The target is an antibiotic biosynthesis monooxygenase from Shewanella. Its site comprises a largely hydrophobic pocket formed by strands and helices, an acidic helix face, and a long neighbouring loop.

Target sequence: MIAVIFEVVPTKEGKEEYLHVAAEMRQYLEGRKGLISIERFQSLTDDGKVLSLSFWDDMASITQWRNQMAHSIAEQTGIVPCLFNAYRIRVAEVVQDYSETVHEAAE

The binder is a nanobody, numbered sequentially along its chain, and starts as: QVQLQESGGGLVQAGGSLRLSCAASERIFSIAVFGWYRQAPGKEREFVATILSRGSTRYADSVKGRFTISRDNAKNTVYLQMNSLKPEDTAVYYCAAYVVMINFPASYWGQGTQVTVSS

Computed backbone of the complex, before any changes:
């Protein structure tokens, strides 16, 4: 199981645009094979910071999603000056998964 | 396949005007932020203008007041109106679409259209 940790600090102009694009993107994510979950969080200590957290079966699922949405390898250099002041992406393997909340719907 | 297709380039005299068009697929148009970039011979590709889906715009300092980016949602097309053209504006102009993906920002690029400004 792979976690994708996407931290963004949108510009003032960019925040509404980011949320709008994220909502439009939802239609391409629902029912996606290999996507376990995705959720966005607002930082409690920094009003300018949003976290997009997703969990995937494996790296192949992430690579297929990326390749389906982008036909060429995207260059990441400095290209969204009106959307973000900063962003960071971490891709991590989940080495332990533990929960005691009952997932009551799973029964 | 998703594609961006530029058109409207050509040869123009200094002080003249051109309008570039970038046609996009419906899928890309609904989820992307659009911009124009240019590359002169022997130089790096540089930012020209961008337009958000909600209509906010940004310009490079070198083109402010001369260039206007706009979008036509009915035609899935982005435009760059270029006025008061200078020889320094000579470049290949690229349409770009920016999609914020789950694991990284992604971009789509057109093939480019040549703009040549002569004196």
């Amino acid at each position: 199981m792979i976690a994708v940790i996407f931290e963004v600090v949108p510009t003032k102009e960019g925040k509404e645009e980011y949320l709008h694009v994220a909502a439009e993107m939802r239609q391409y994510l629902e029912g996606r094979k290999g996507l376990i979950s995705i959720e966005r969080f607002q930082s409690l200590t920094d009003d300018g910071k949003v976290l997009s957290l997703s969990f995937w079966d494996d790296m192949a699922s992430i690579t297929q999603w990326r390749n389906q949405m982008a036909h060429s390898i995207a260059e990441q250099t400095g290209i969204v000056p009106c959307l973000f002041n900063a962003y960071r992406i971490r891709v991590a393997e989940v080495v332990q998964d533990y929960s005691e909340t009952v997932h009551e719907a799973a029964e | 396949q998703v594609q961006l297709q530029e058109s409207g380039g050509g040869l123009v005299q200094a002080g003249g005007s051109l309008r570039l068009s970038c046609a996009a697929s419906e899928r890309i148009f609904s989820i992307a932020v659009f911009g124009w970039y240019r590359q002169a011979p022997g130089k790096e590709r540089e930012f020209v203008a961008t337009i958000l889906s909600r209509g906010s715009t940004r310009y490079a300092d070198s083109v402010k007041g001369r260039f206007t980016i706009s979008r036509d949602n009915a035609k899935n097309t982005v435009y760059l109106q270029m006025n008061s053209l200078k020889p320094e504006d000579t470049a290949v102009y690229y349409c770009a679409a920016y999609v914020v993906m789950i694991n990284f920002p992604a971009s789509y690029w057109g093939q480019g259209t040549q703009v040549t400004v002569s004196s």

All structures and outcomes here come from prediction, with no binding measured. In the starting model, CDR3 reaches into the pocket around target Trp65, CDR1 lies against target Glu24, Met25 and Tyr28, and CDR2 spans target Glu17 and Cys82.

The first candidate changes Leu52 to Phe, Arg58 to Tyr and Ile102 to Pro, and is predicted to perform better than the starting design. Phe52 keeps leucine's contacts with target Glu17 and Cys82 and adds Gly14 and Leu83. Tyr58 stays against target Cys82 but loses a hydrogen bond to the Pro81 backbone, while Pro102 trades target Trp65 for Met25. Broader aromatic coverage may help, though credit cannot be divided. All three changes carry forward as the incumbent.

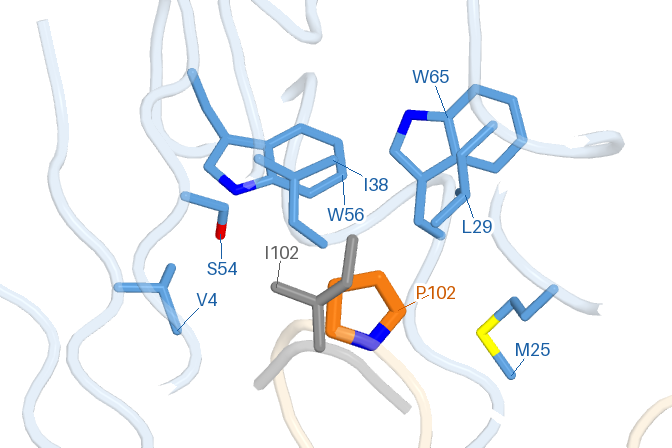
Ile102 to Pro, old side chain gray and new orange, with target residues including Met25, Leu29 and Trp65 in blue. The close-ups each come from a single predicted structure, whose polar contacts are dashed; the text goes by what most predictions agree on, which may be fewer bonds.

Following Ser30 to Leu, Tyr98 to Trp and Phe104 to Tyr, the nanobody is expected to bind more weakly than the incumbent. Leu30 cannot make serine's hydrogen bond to target Tyr28, and Trp98 keeps target Val80 but loses Ile79, Leu83 and Phe84. Tyr104 gains a hydrogen bond to target Arg66, apparently too little compensation as the pose shifts.

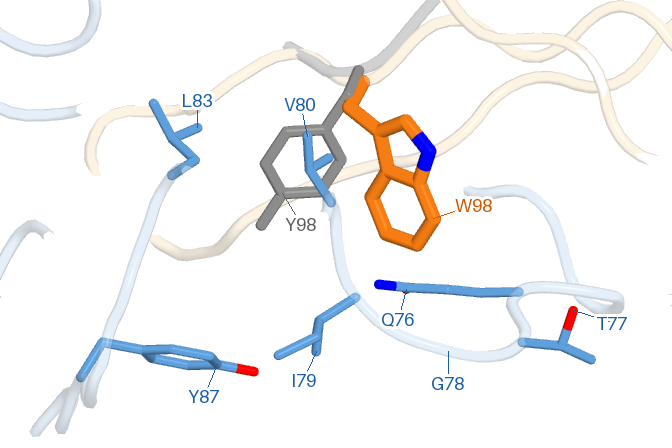
Tyr98 to Trp, with target Ile79, Val80 and Leu83.

The next candidate carries Val33 to Ala, Ser53 to Thr and Pro102 to Val, and its computed binding is weaker. The smaller Ala33 loses target Ile79 and only grazes Glu17, while Thr53 preserves the hydrogen bonds to that glutamate. Val102 exchanges target Met25 and Trp56 for Trp65. The binder moves, and CDR1 gives up contacts with target Glu24 and Tyr28.

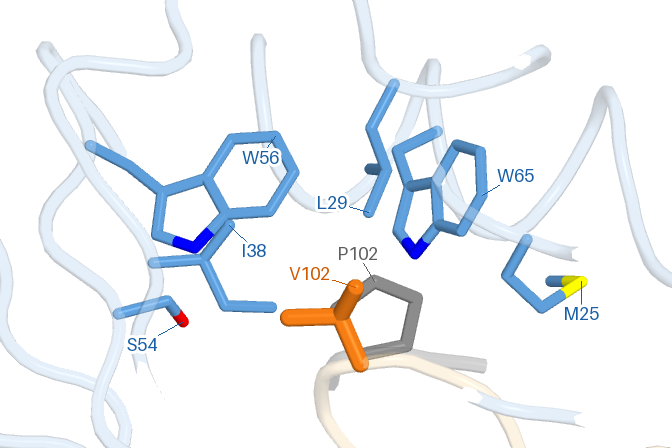
Pro102 to Val, among target Met25, Leu29, Ile38, Trp56 and Trp65.

With Ile31 to Leu and Ser107 to Arg in place, predicted binding improves. Leu31 meets the same target residues as isoleucine. Ser107 had little contact, whereas Arg107 lies against target Thr77 and forms a salt bridge and a backbone hydrogen bond with Glu75. That charge pairing is a plausible cause, although the pose also shifts, bringing binder Ile28 onto target Met25 and Met69. Both changes join the incumbent.

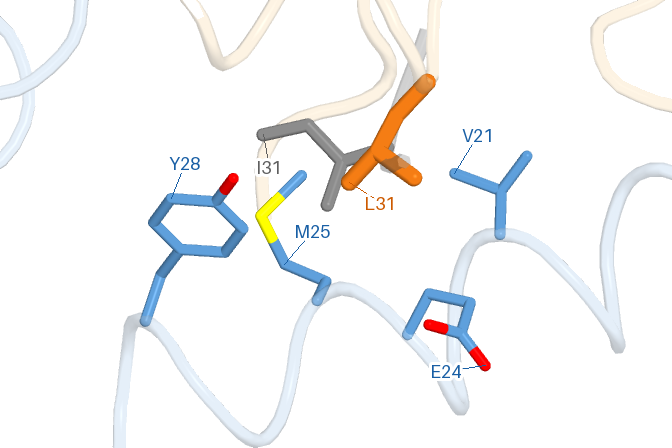
Ile31 to Leu, beside target Glu24, Met25 and Tyr28.

The form with Leu31 to Val and Tyr98 to Trp performs far worse than the incumbent in the prediction. The shorter Val31 no longer reaches target Tyr28. Trp98 retains target Val80 and Pro81, but both it and binder Arg107 lose target Thr77. Either change could be responsible.

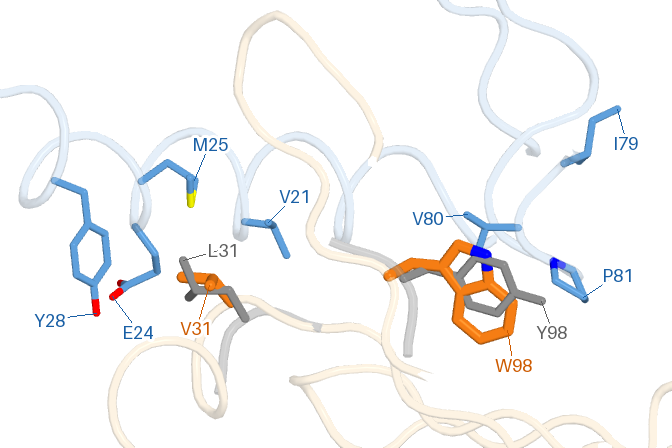
Leu31 to Val and Tyr98 to Trp, with target Met25, Tyr28, Val80 and Pro81.

After Phe52 to Ser, Tyr58 to Arg and Arg107 to Ser, modelled binding is much weaker. Ser52 gives up the ring's contacts with target Gly14, Cys82 and Leu83, Arg58 loses target Glu13, and Ser107 forfeits the salt bridge to target Glu75. Separate parts of the interface thin out together, which may explain the size of the drop.

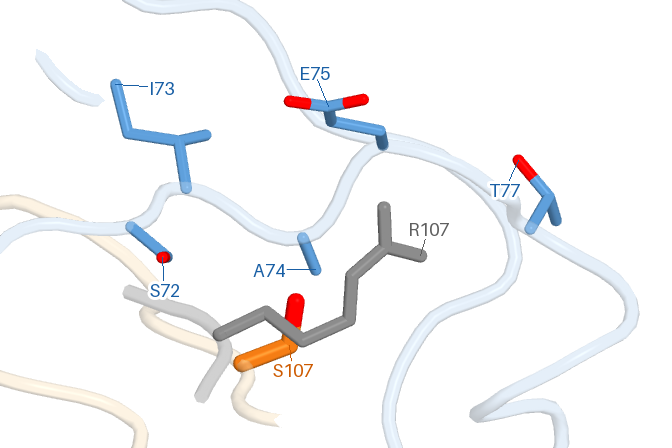
Arg107 to Ser, near target Ser72, Ala74, Glu75 and Thr77.

Ser53 to Thr is assessed alone, and its predicted binding is weaker than the incumbent's. Threonine keeps both side-chain and backbone hydrogen bonding to target Glu17, but neighbouring binder Arg54 loses its backbone bond to that residue. The added methyl group may disturb a closely fitted turn.

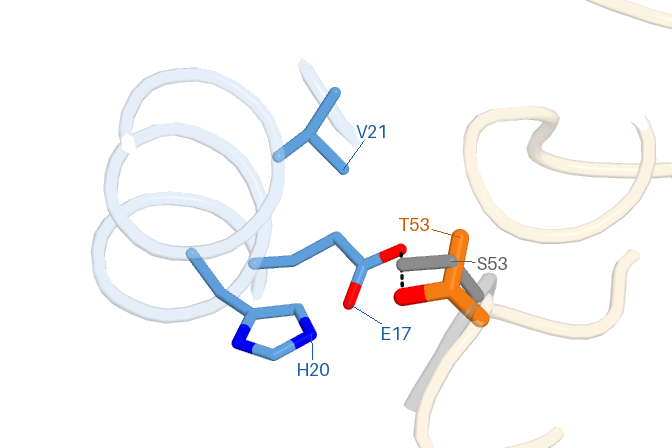
Ser53 to Thr, beside target Glu17, His20 and Val21.

With Val33 to Arg and Ser53 to Glu, the nanobody is expected to bind far worse. Previously, Val33 touched target Val80 and Ser53 hydrogen-bonded to target Glu17. This candidate cannot be placed reliably, so its contacts are unknown. Crowding by arginine and repulsion between glutamates are both reasonable guesses.

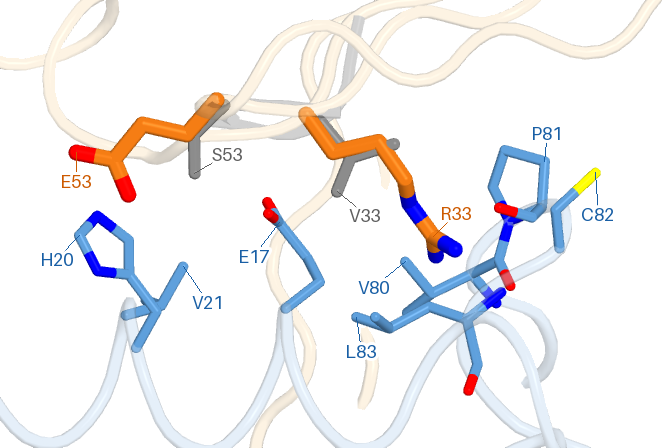
Val33 to Arg and Ser53 to Glu, overlaid on the incumbent's pose, with target Glu17 and Val80.

Against the target, a candidate combining Val33 to Ser, Ser53 to Thr and Ala106 to Val is predicted to fare worse. Ser33 keeps target Val80 and adds a hydrogen bond to Glu17, which binder Thr53 also engages. Val106, like alanine, makes little contact. Elsewhere, binder Ile28 leaves target Met25 and Met69. The extra hydrogen bond does not rescue a design containing Thr53.

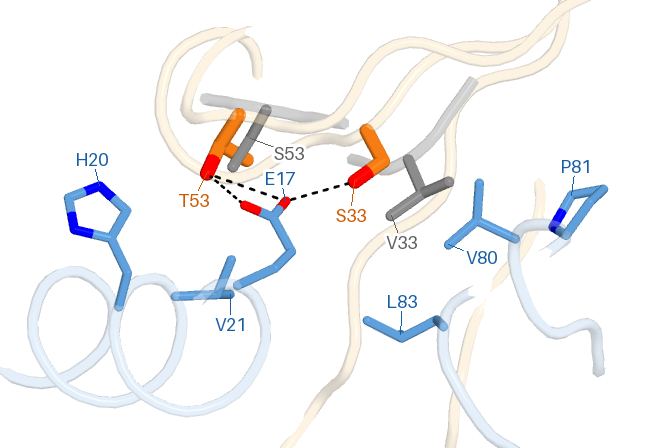
Ser53 to Thr and Val33 to Ser, with target Glu17, Val21 and Val80.

Following Glu26 to Asp, the binder holds the target much more weakly in the model. The charge is unchanged, but aspartate is one methylene shorter and loses the hydrogen bond to target His71. Binder Arg107 also loses its salt bridge and backbone bond to target Glu75, suggesting that glutamate's reach helps keep this target loop engaged.

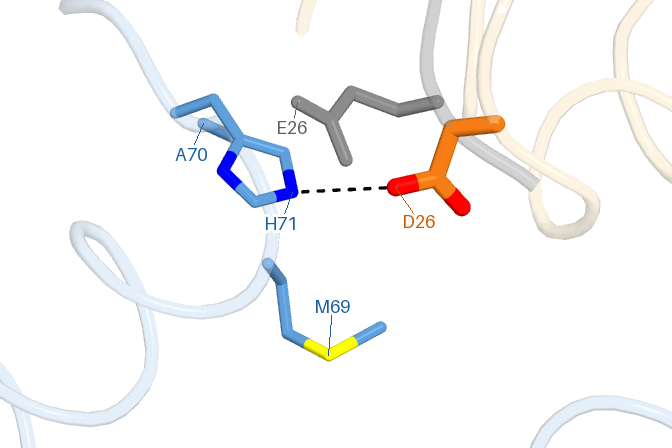
Glu26 to Asp, near target Met69, Ala70 and His71.

For the Ala106 to Lys candidate, computed binding is far weaker than the incumbent's. Alanine only brushes target Glu75, and lysine might seem a natural partner for that acid, yet no dependable pose emerges. Contacts cannot explain the result; a long charged side chain may simply not fit this part of CDR3.

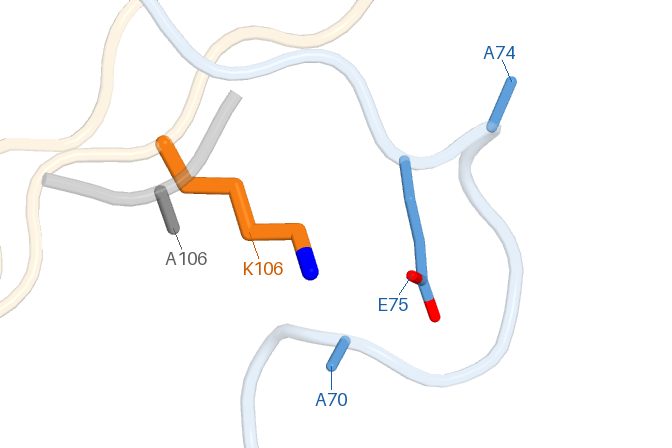
Ala106 to Lys, with target Ala70, Ala74 and Glu75.

With Tyr58 to Lys in place, predicted binding is much worse. Tyrosine rests against target Glu13 and Cys82, whereas lysine scarcely meets either, and binder Phe52 loses target Gly14. A broad ring appears more useful here than a charge complementary to the nearby glutamate.

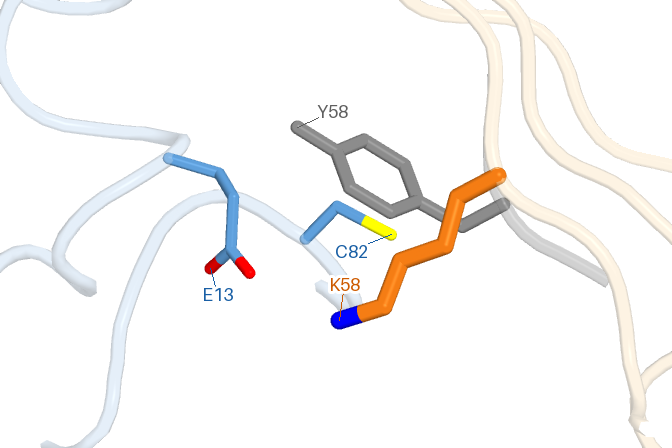
Tyr58 to Lys, beside target Glu13 and Cys82.

The form carrying Tyr58 to Glu and Asn103 to Thr is modelled to perform far worse. Glu58 loses target Cys82 and hardly reaches Glu13, whose like charge may repel it. Thr103 keeps target Val4 and Ile62 and adds Trp56. The missing ring is the likelier problem, though the changes are not separated.

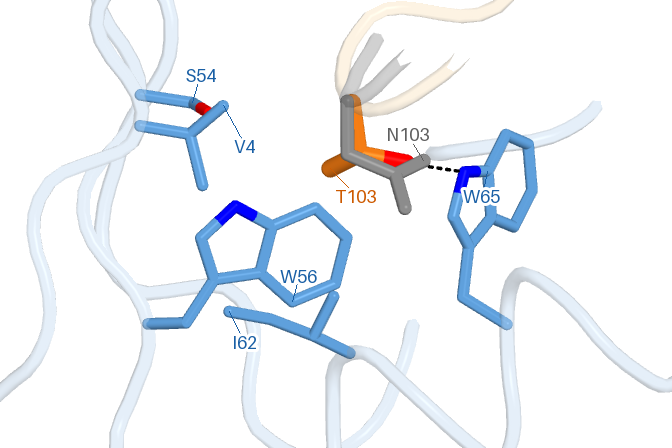
Asn103 to Thr, among target Val4, Trp56 and Ile62.

After Phe52 to Lys, the nanobody is predicted to bind much more weakly. Lysine stays against target Glu17 and hydrogen-bonds to the Glu13 backbone, but abandons Gly14, Cys82 and Leu83. A polar contact seems a poor substitute for a ring that bridges the target's helix and loop.

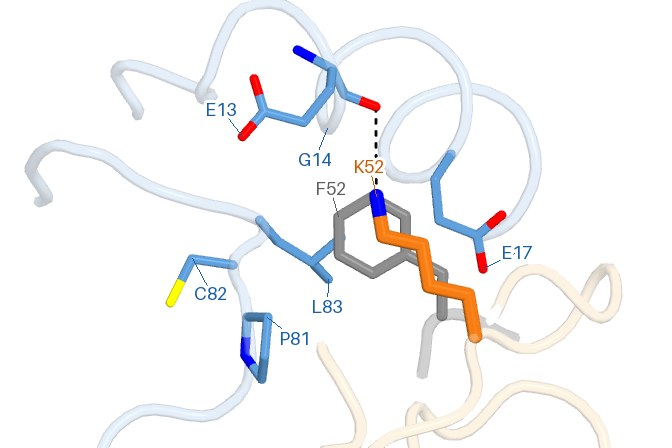
Phe52 to Lys, with target Glu13, Gly14, Glu17, Cys82 and Leu83.

Phe52 to Gly, Tyr98 to Asp and Arg107 to Lys are assessed together, and expected binding is far weaker. The changes remove the rings that met target Cys82 and Val80 and alter the partner of target Glu75. The resulting placement is too uncertain to show which loss matters most.

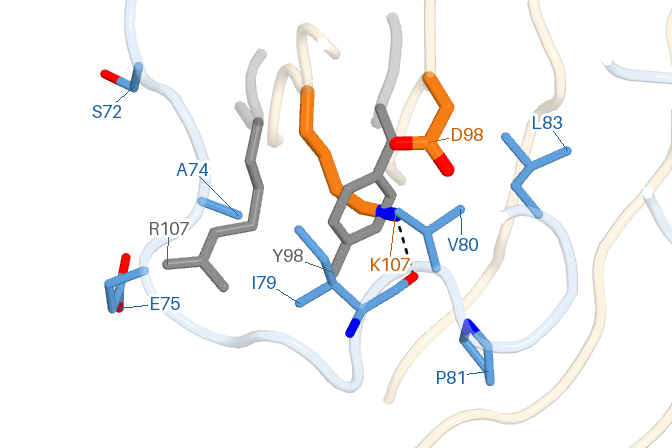
Arg107 to Lys and Tyr98 to Asp, with target Glu75, Val80 and Pro81.

With Glu26 to Thr and Pro102 to Val, modelled binding is much worse. Thr26 loses the hydrogen bond to target His71, as aspartate did. Val102 keeps target Leu29 and Ile38, swaps Trp65 for Met25, and gains a backbone hydrogen bond to target Ser52. Insufficient reach at binder position 26 fits again, but valine may contribute.

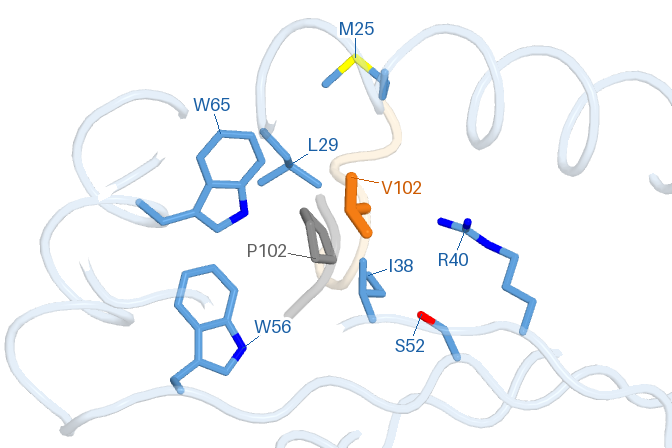
Pro102 to Val, among target Met25, Leu29, Ile38, Ser52 and Trp65.

Against the target, the Phe104 to Gly form is predicted to outperform the incumbent. Phenylalanine lay against target Arg66 and Gln76; glycine instead hydrogen-bonds to Arg66 through its backbone. Binder Met101 and Asn103 also gain contact with that arginine, Asn103 with a hydrogen bond. Removing the ring probably gives CDR3 the room or flexibility to close around it. This candidate becomes the incumbent.

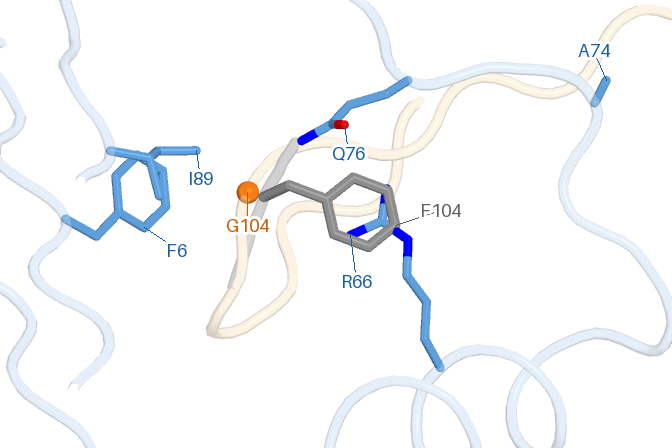
Phe104 to Gly, near target Phe6, Arg66 and Gln76.

Following Ser30 to Leu, Pro102 to Met and Asn103 to Trp, computed binding weakens greatly. Binder position 30 remains at the fringe of target Tyr28, and Met102 touches the same pocket residues as proline. Trp103 adds target Trp65 but loses the hydrogen bond to Arg66, while binder Glu26 loses its bond to target His71. Added bulk or the loss of proline's rigidity may unsettle CDR3.

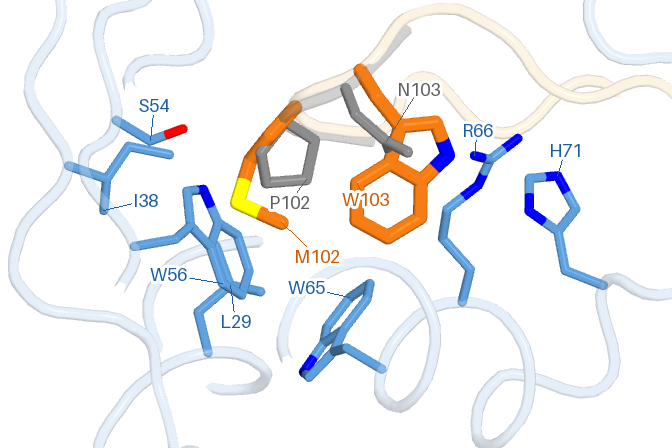
Pro102 to Met and Asn103 to Trp, with target Leu29, Trp56, Trp65 and Arg66.

The Thr50 to Glu candidate has weaker predicted binding than the incumbent. Threonine touches target Pro81 and Cys82, and glutamate retains only Cys82. Binder Val33 also loses target Val80. A carboxylate is probably ill suited to this nonpolar stretch.

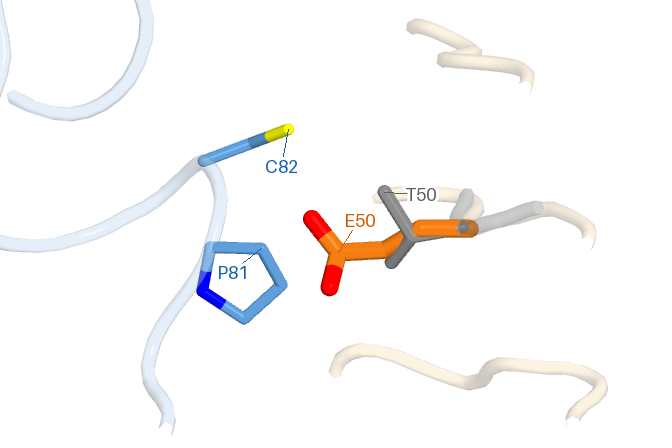
Thr50 to Glu, beside target Pro81 and Cys82.

The best design overall carries Ile31 to Leu, Leu52 to Phe, Arg58 to Tyr, Ile102 to Pro, Phe104 to Gly and Ser107 to Arg. It is predicted to bind far better than the start, with a confidently modelled interface.

Its sequence is: QVQLQESGGGLVQAGGSLRLSCAASERIFSLAVFGWYRQAPGKEREFVATIFSRGSTYYADSVKGRFTISRDNAKNTVYLQMNSLKPEDTAVYYCAAYVVMPNGPARYWGQGTQVTVSS

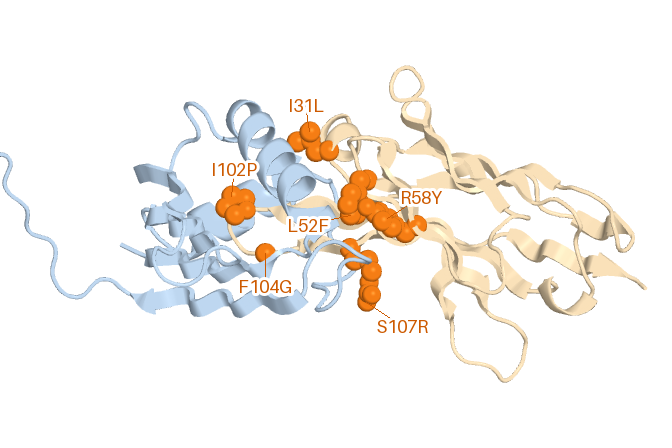
The whole final complex, with the target pale blue, the binder pale orange and side chains that differ from the start as orange spheres.

The predictions favor aromatic rings at binder positions 52 and 58, spanning the target's acidic helix and its loop around Cys82. Lysine does poorly at either position despite the nearby acids. Those acids are served instead by a small Ser53 bonding to target Glu17 and by Arg54 pairing with target Glu16. Along the target loop, the favored binder has Glu26 long enough to reach target His71, Arg107 paired with target Glu75, and Tyr98 against target Thr77, Val80 and Pro81.

In the pocket, the models favor hydrophobic binder residues Val100, Met101 and Pro102, followed by a polar Asn103 and a minimal Gly104 that engage target Arg66. Binder Leu31 covers target Met25 and Tyr28. Support for binder positions 31, 98, 102, 103 and 107 comes only from combined changes, and positions 54, 100 and 101 are never varied. The clearest things to avoid are losing either CDR2 ring, shortening Glu26, branching Ser53, and placing glutamate at position 50 or lysine at position 106.